Minibinder design against a DUF7704 domain-containing protein

The target is a DUF7704 domain-containing protein from leotiomyceta, possibly a single domain of it. Its site is a largely helical surface of tyrosines and aliphatic side chains, bordered by basic residues.

Target sequence: MTVRQPQVAKVYKYFFLYIEPISTVVGAYYSSLQQQTYLDLTHATSSPQNGIPISTQIVLMQLSNLYLCFAINEALVLRASSELMVWRTLLICLLIADFGHLYSVNALGWNIYWNVLRWNAIDWGNIAFVYVGATMRICFLSGLGVGPSTGPAVRRSTRRKRPSSRITG

Starting 70-residue minibinder: ETVEEKVEEAEEEYEEIAKIAISILEFAPALGPDSPAAELLTLVGSALLILATIDYEDELEEIEEEAREQ

Folding the sequences together gives this model.
């Protein structure tokens, strides 16, 4: 018996299994391979101008490694599980991480969280995309568009072909 | 649903995502083949294609197992 995915709206599957993992790998790319750009966009005034200190390079590489680990875990663990409880548990952990990530930019001032006209490319990633992800997780955890995990012999015969009216064969 | 109908649906879903991924990969060199923008689009297109392939192969395996159990 093949393990089946939980009954969830397709928007959750596309976001959690494709969009967010790929976006997180993009973050890992910048943190590891475009470190000067990453620092310039984060806070231009404090960005180093004569080479990035080795300690900062190491911290950014470690961040990139954790981004990659996060992306792989989200993309593959959710694909591997038929249990709604596994999904809920992972998404709770990620929701906690969302708040930690949002707090991490607090040193830029309170206006960074809503001054959308002044956001650069990394602010859209660190703030706007995290708002979207947190919203998606809250909606999922509240049950919106989520069906119960069915027992053994999960039936999916109507998940794709569900006309509004009955069609007899 | 027949096995053939399930396979066709899996192929359609894969093809939709794969077309987007291939379009991204074909466009990336236009930004300068060694530029960071081209590297980024190549990464995104490749990741998208890999994930779509994983999902397609998993769906085919599920269909085969269901057919074997009748």
């Amino acid at each position: 018996m093949t393990v089946r995915q939980p009954q969830v709206a397709k928007v959750y599957k596309y976001f959690f299994l494709y969009i967010e993992p790929i976006s997180t790998v993009v973050g890992a790319y910048y943190s590891s391979l475009q470190q000067q750009t990453y620092l310039d966009l984060t806070h231009a005034t404090s960005s180093p101008q004569n080479g990035i200190p080795i300690s900062t390079q190491i911290v950014l590489m470690q961040l990139s490694n954790l981004y990659l680990c996060f992306a792989i875990n989200e993309a593959l663990v959710l694909r591997a599980s038929s249990e709604l409880m596994v999904w809920r548990t992972l998404l709770i952990c990620l929701l906690i991480a969302d708040f930690g990530h949002l707090y991490s930019v607090n040193a830029l001032g309170w206006n960074i969280y809503w001054n959308v006209l002044r956001w650069n490319a990394i602010d859209w990633g660190n703030i706007a995309f995290v708002y979207v992800g947190a919203t998606m997780r809250i909606c999922f955890l509240s049950g919106l568009g989520v069906g119960p995990s069915t027992g053994p012999a999960v039936r999916r015969s109507t998940r794709r072909k569900r006309p509004s009216s009955r069609i007899t064969g | 649903e027949t096995v053939e109908e399930k396979v066709e649906e899996a192929e359609e879903e894969y093809e939709e995502i794969a077309k987007i991924a291939i379009s991204i990969l074909e466009f990336a060199p236009a930004l300068g083949p060694d530029s960071p923008a081209a590297e980024l689009l190549t990464l995104v297109g490749s990741a998208l294609l890999i994930l779509a392939t994983i999902d397609y192969e998993d769906e085919l395996e599920e269909i085969e197992e269901e057919a074997r159990e009748q």

All structures and outcomes here are computed predictions, and real binding may differ. Each round makes replacements in the reference, the best design so far, and only improvements carry forward. Replaced residues belong to the binder, and the residues they touch belong to the target.

Round 1 puts leucine in place of Glu13, which grazes target Tyr14 from helix 1. Compared with the reference, predicted affinity is about unchanged. The binder shifts and leucine finds no steady partner, suggesting that the position contributes little in this pose.

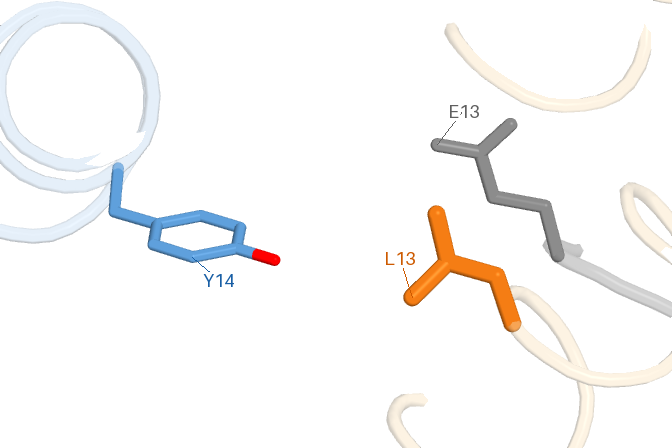
Leucine (orange) in place of Glu13 (gray), with target Tyr14 (blue). Dashes in these pictures mark polar contacts in a single prediction; a bond that most other predictions lack is treated as absent in the text.

Round 2 puts tyrosine in place of Leu40, proline in place of Leu48 and arginine in place of Glu59, all in helix 2. Leu40 rests on target Val26, Tyr29 and Tyr30, Leu48 meets Tyr18 and Ile22, and Glu59 has no steady partner. The set greatly weakens predicted binding. In a different pose, Tyr40 hydrogen-bonds to target Ser23, Pro48 meets Tyr14, Tyr18 and Ile22, and Arg59 stays free. A mid-helix proline may distort the binder.

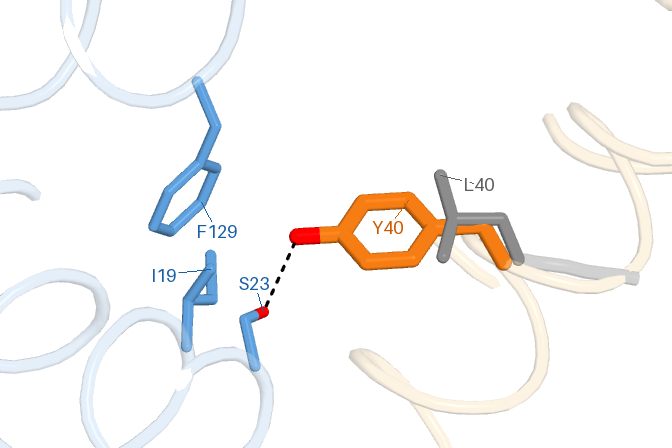
Tyrosine in place of Leu40, with the old binder overlaid on the new pose near target Ile19, Ser23 and Phe129.

Round 3 tries isoleucine in place of Leu51, which touches target Tyr18, Ile22 and Arg79, and lysine in place of the unengaged Glu59. The modelled variant looks like a far worse binder than the reference. No reliable pose emerges, so contacts cannot explain the loss.

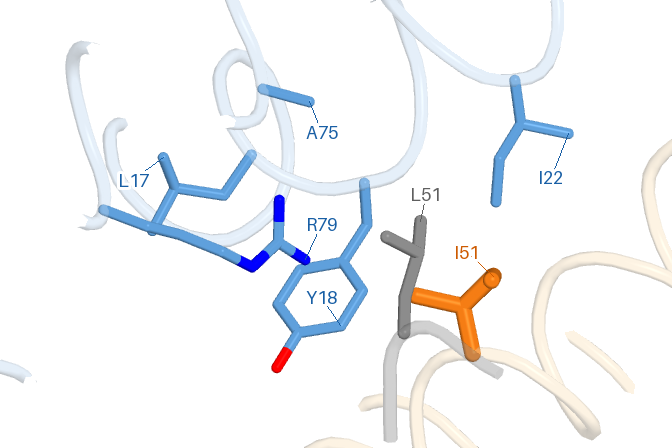
Isoleucine in place of Leu51, near target Tyr18, Ile22 and Arg79.

Round 4 puts isoleucine in place of Val44, which meets target Ile22 from helix 2. With this replacement, binding is expected to weaken. Ile44 reaches Val26 as well, but the binder shifts, perhaps because the extra bulk fits this arrangement poorly.

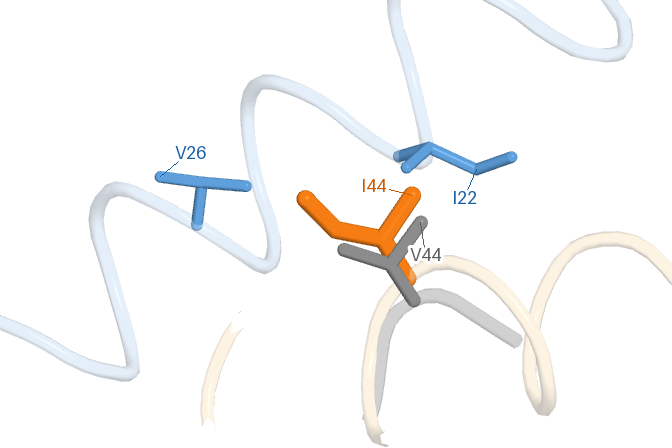
Isoleucine in place of Val44, with target Ile22 and Val26.

Round 5 combines isoleucine in place of Val44 with valine in place of Ala47, both old residues lying against target Ile22. Predicted affinity is similar to that of the reference. In a shifted pose both still touch Ile22, and Ile44 adds Val26. Valine apparently offsets the cost of isoleucine alone.

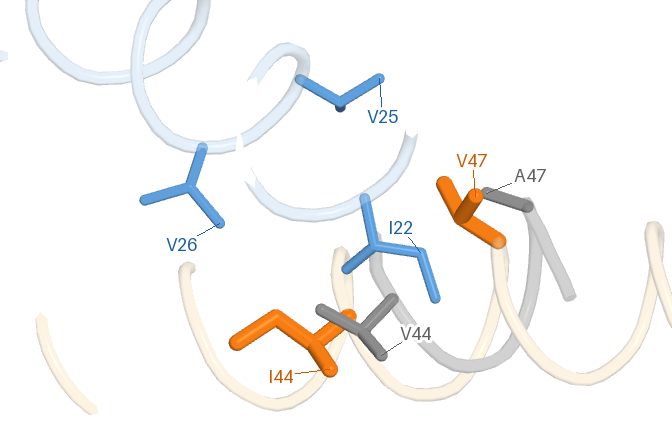
Isoleucine in place of Val44 and valine in place of Ala47, with target Ile22, Val25 and Val26.

Round 6 puts proline in place of Leu40, which contacts target Val26, Tyr29 and Tyr30 early in helix 2. The prediction is an improvement, and this becomes the reference. Pro40 keeps only Tyr30, and the binder shifts. Binder Pro36 leaves target Gln34 and binder Glu39 leaves target Tyr29, while binder Glu16 and Ile17 settle against target Tyr14, Glu16 with a hydrogen bond. Proline is tolerated in a helix's first turn, and its compactness may let helix 1 approach the target.

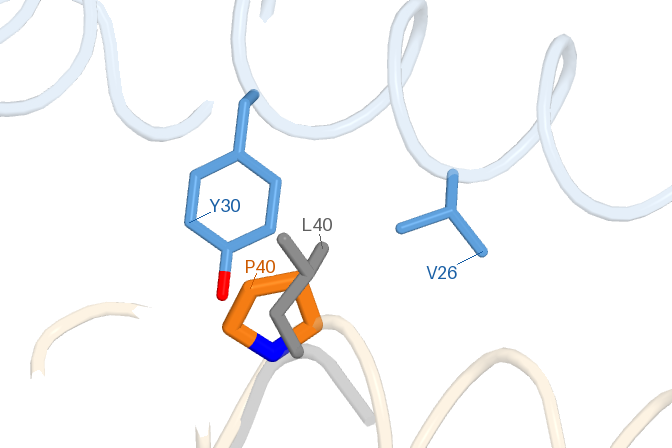
Proline in place of Leu40, with the old binder overlaid on the new pose near target Val26 and Tyr30.

Round 7 tries glutamate in place of Pro40, tyrosine in place of Leu48 and methionine in place of Leu51. Pro40 touches target Tyr30, both leucines cover Tyr18 and Ile22, and Leu48 also reaches Ile19. Against the reference, the variant shows a large loss of predicted affinity. Its pose is uncertain, leaving the cause unresolved.

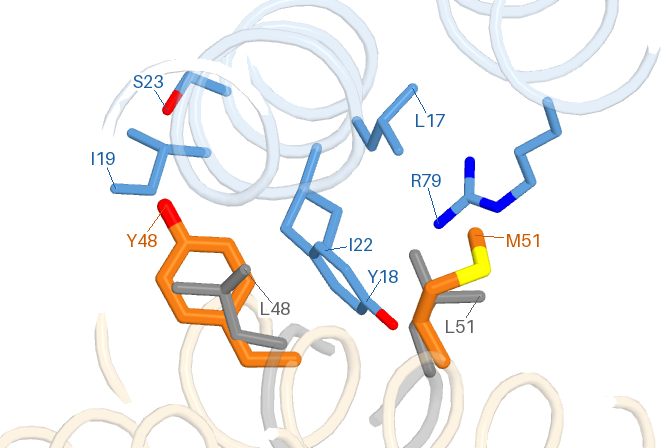
Tyrosine in place of Leu48 and methionine in place of Leu51, near target Tyr18, Ile19 and Ile22.

Round 8 puts phenylalanine in place of both Ile17 and Pro40, and tryptophan in place of Leu43. Ile17 touches target Tyr14 and Tyr18, Pro40 touches Tyr30, and Leu43 touches Val26 and Tyr29. These replacements sharply weaken predicted binding. The binder cannot be placed reliably, possibly because the rings crowd the interface.

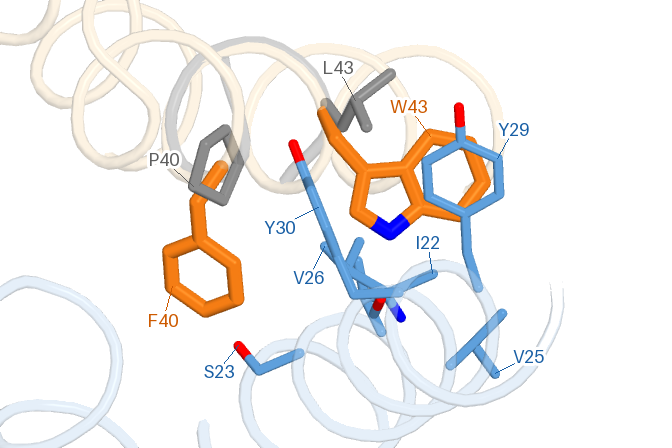
Tryptophan in place of Leu43 and phenylalanine in place of Pro40, overlaid on the earlier pose near target Val26, Tyr29 and Tyr30.

Round 9 tries valine in place of Ile17, lysine in place of Glu39 and isoleucine in place of Leu48. Ile17 meets target Tyr14 and Tyr18, Glu39 hydrogen-bonds to Tyr30, and Leu48 covers Tyr18, Ile19 and Ile22. The modelled variant looks like a much poorer binder. Val17 and Ile48 keep those partners, but Lys39 only brushes Tyr30. The pose shifts and binder Leu43 loses target Val26 and Tyr29, which may explain the decline.

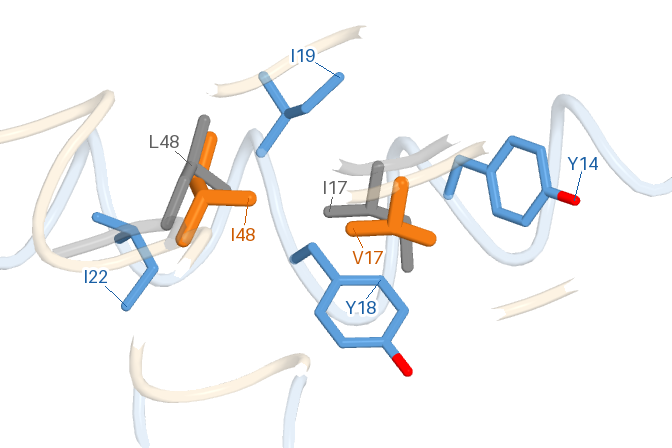
Isoleucine in place of Leu48 and valine in place of Ile17, with target Tyr14, Tyr18, Ile19 and Ile22.

Round 10 puts asparagine in place of Glu16 and glutamate in place of Ile17. Glu16 forms a salt bridge with target Lys10 and a hydrogen bond to Tyr14, while Ile17 rests on Tyr14 and Tyr18. With this pair, binding is expected to weaken greatly. No dependable pose results. Losing a salt bridge and burying a charge are plausible causes.

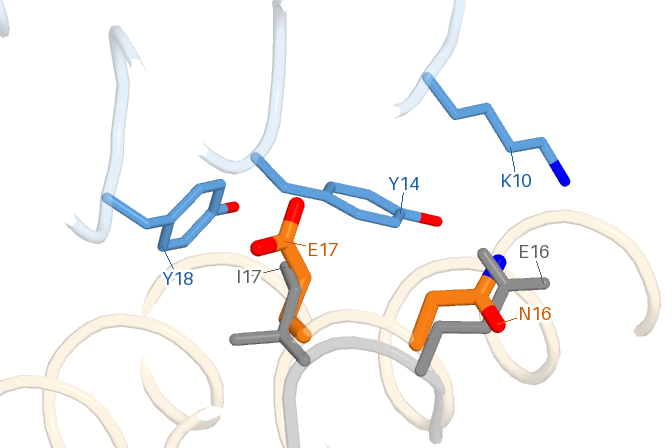
Glutamate in place of Ile17 and asparagine in place of Glu16, overlaid on the earlier pose near target Lys10, Tyr14 and Tyr18.

Round 11 puts lysine in place of Ala47, which lies against target Ile22. Predicted affinity is far lower than that of the reference. The pose is unresolved, but a long, charged side chain probably cannot fit this close, nonpolar contact.

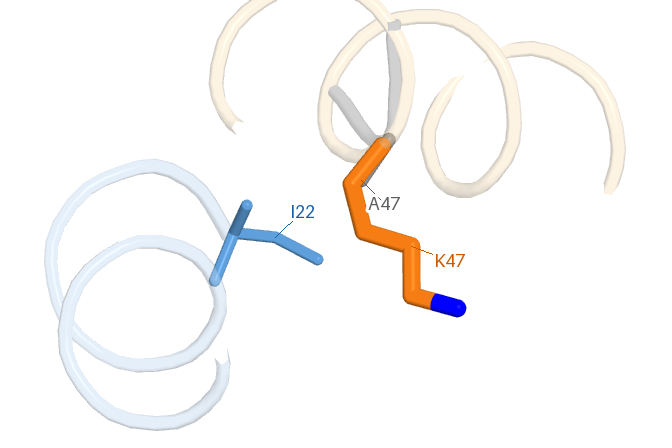
Lysine in place of Ala47, overlaid on the earlier pose beside target Ile22.

Round 12 tries aspartate in place of Glu12 and arginine in place of Glu16. Both glutamates pair with target Lys10, and Glu16 also engages Tyr14. The prediction is a decline from the reference. The binder shifts and neither new residue holds a contact. Aspartate may be too short, and Lys10 may repel arginine.

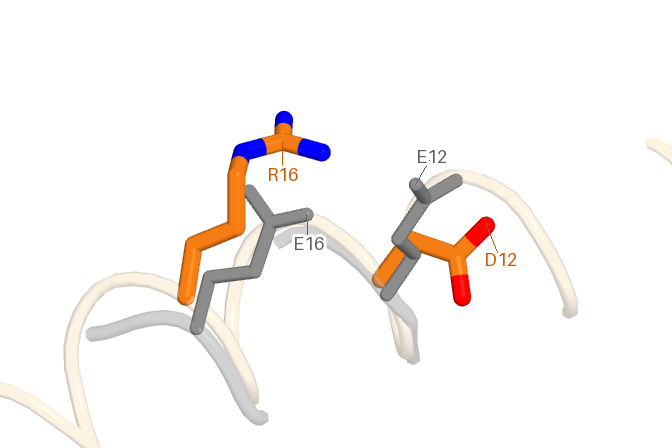
Arginine in place of Glu16 and aspartate in place of Glu12, with the old binder overlaid on the new pose and no target residue near enough to draw.

Round 13 puts arginine in place of Glu39, leucine in place of Asp55 and tyrosine in place of Glu62 along helix 2. Glu39 hydrogen-bonds to target Tyr30, Asp55 hydrogen-bonds to Tyr18 and pairs with Arg79, and Glu62 grazes Thr2. The variant shows a steep drop in computed affinity. It has no trustworthy pose, though leucine's inability to make Asp55's polar bonds may contribute.

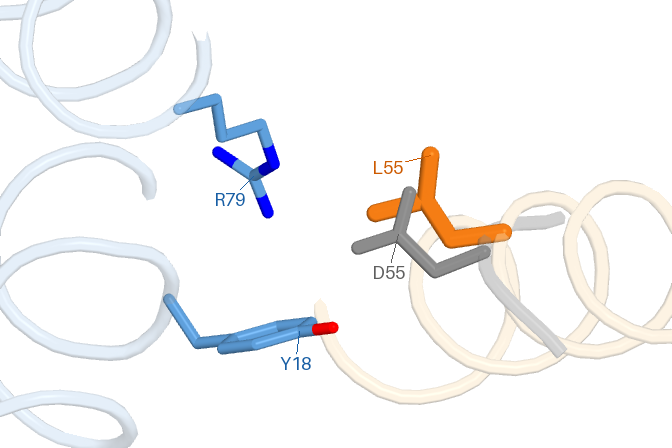
Leucine in place of Asp55, overlaid on the earlier pose near target Tyr18 and Arg79.

Round 14 tries methionine in place of Glu13, now paired with target Lys13 and touching Tyr14, and tryptophan in place of Pro40, which meets Tyr30. Together they greatly weaken predicted binding. Met13 lies against target Lys13, Tyr14 and Tyr18, and Trp40 against Val26 and Tyr30, with a backbone hydrogen bond to the latter. This apparently cannot repay the loss of the salt bridge and of binder Glu16's hydrogen bond to Tyr14.

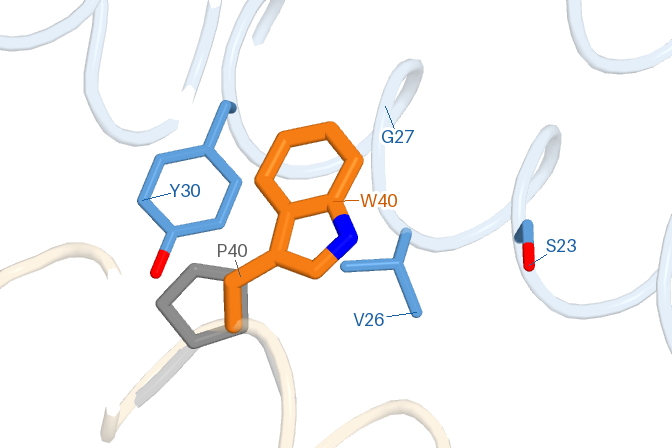
Tryptophan in place of Pro40, with target Ser23, Val26, Gly27 and Tyr30.

Round 15 puts isoleucine in place of both Val44, now on target Val26, and Leu48, on Tyr18, Ile19 and Ile22. The modelled variant looks like a better binder and becomes the reference. Ile44 spans target Ile22, Ser23 and Val26, Ile48 keeps leucine's partners, and binder Ile20 gains target Tyr14. Given round 4, Ile44 may need either Ile48 or the pose adopted with Pro40.

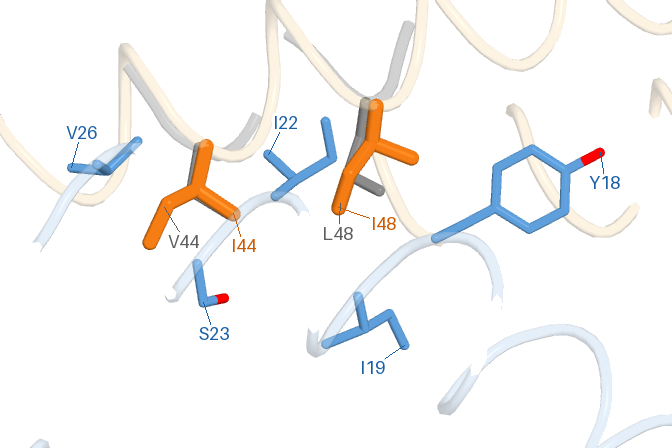
Isoleucine in place of Leu48 and Val44, with target Tyr18, Ile19, Ile22, Ser23 and Val26.

Round 16 tries valine in place of Ile17, glutamate in place of Pro36 and lysine in place of Glu39. Ile17 meets target Tyr14 and Tyr18, loop residue Pro36 meets Leu41 and Ala121, and Glu39 hydrogen-bonds to Tyr30. With these introduced, binding is expected to stay about the same. Val17 and Glu36 retain the old partners. A new hydrogen bond from Glu36 to the backbone of target Ala121 may balance the one Lys39 loses.

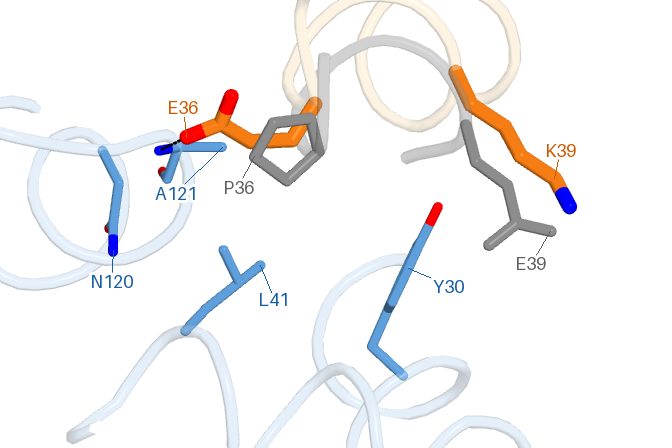
Glutamate in place of Pro36 and lysine in place of Glu39, with target Tyr30, Leu41, Asn120 and Ala121.

Round 17 puts phenylalanine in place of Ala37, which brushes target Ala121 from the start of helix 2. Predicted affinity is lower than that of the reference. The ring meets target Ala121 and Trp124, but binder Ile20 and Pro36 lose target Ile19 and Leu41 respectively, which may outweigh the gain.

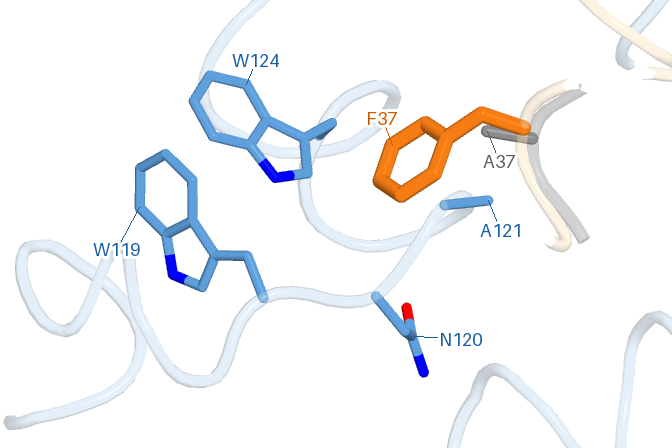
Phenylalanine in place of Ala37, with the old binder overlaid on the new pose near target Ala121 and Trp124.

Round 18 combines glutamate in place of Pro36, phenylalanine in place of Ala37 and glycine in place of Ala47. Pro36 touches target Leu41 and Ala121, Ala37 grazes Ala121, and Ala47 meets Ile22. The prediction is an improvement, and the set is kept. Glu36 and Phe37 both contact target Asn120 and Ala121, with Glu36 bonding to the Ala121 backbone and Phe37 reaching Trp124. Gly47 only skims Ile22. Binder Leu51 gains target Arg79, while binder Ile20 and Ile44 lose target Ile19 and Ile22 respectively. Glu36 or Gly47 may help accommodate the ring, but their effects are not separated.

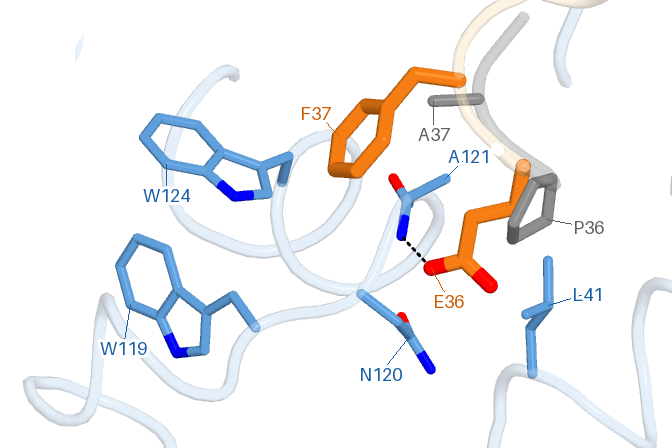
Glutamate in place of Pro36 and phenylalanine in place of Ala37, near target Asn120, Ala121 and Trp124.

The round 18 design is the best overall, carrying Glu36, Phe37, Pro40, Ile44, Gly47 and Ile48. It is predicted to bind far better than the starting design, with a confidently modelled interface.

Final sequence: ETVEEKVEEAEEEYEEIAKIAISILEFAPALGPDSEFAEPLTLIGSGILILATIDYEDELEEIEEEAREQ

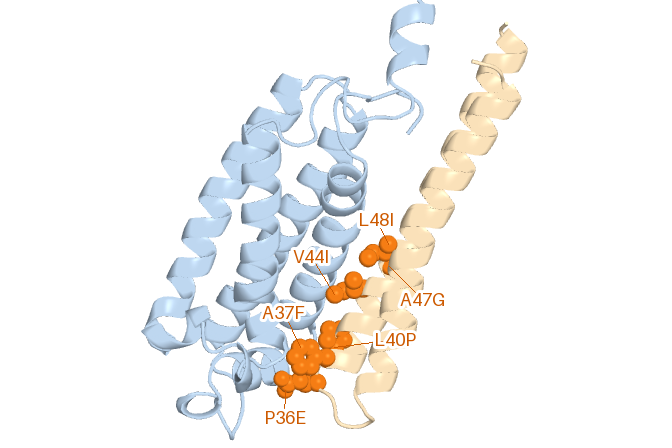
The final complex, with the target pale blue, the binder pale orange and side chains that differ from the start as orange spheres.

The predictions favor an aliphatic stripe of binder Leu43, Ile44, Ile48 and Leu51 along the target helix from Tyr18 to Tyr29, with binder Ile17 and Ile20 covering target Tyr14. Around it they favor acidic side chains: Glu16 for target Lys10 and Tyr14, Asp55 for target Tyr18 and Arg79, and, less strictly, Glu39 for target Tyr30. Binder position 40 does best with compact proline, and position 47 with a small, uncharged residue. An aromatic ring at binder position 37 reaches target Trp124, but is favored only in combination with Glu36 and Gly47.

The predictions disfavor lysine at binder position 47. They also disfavor combinations that put large rings at position 40, place proline in the middle of helix 2 or remove the acids at positions 16 and 55, although none of these changes is tested alone. Added contact tends to help only when the rest of the interface can accommodate it.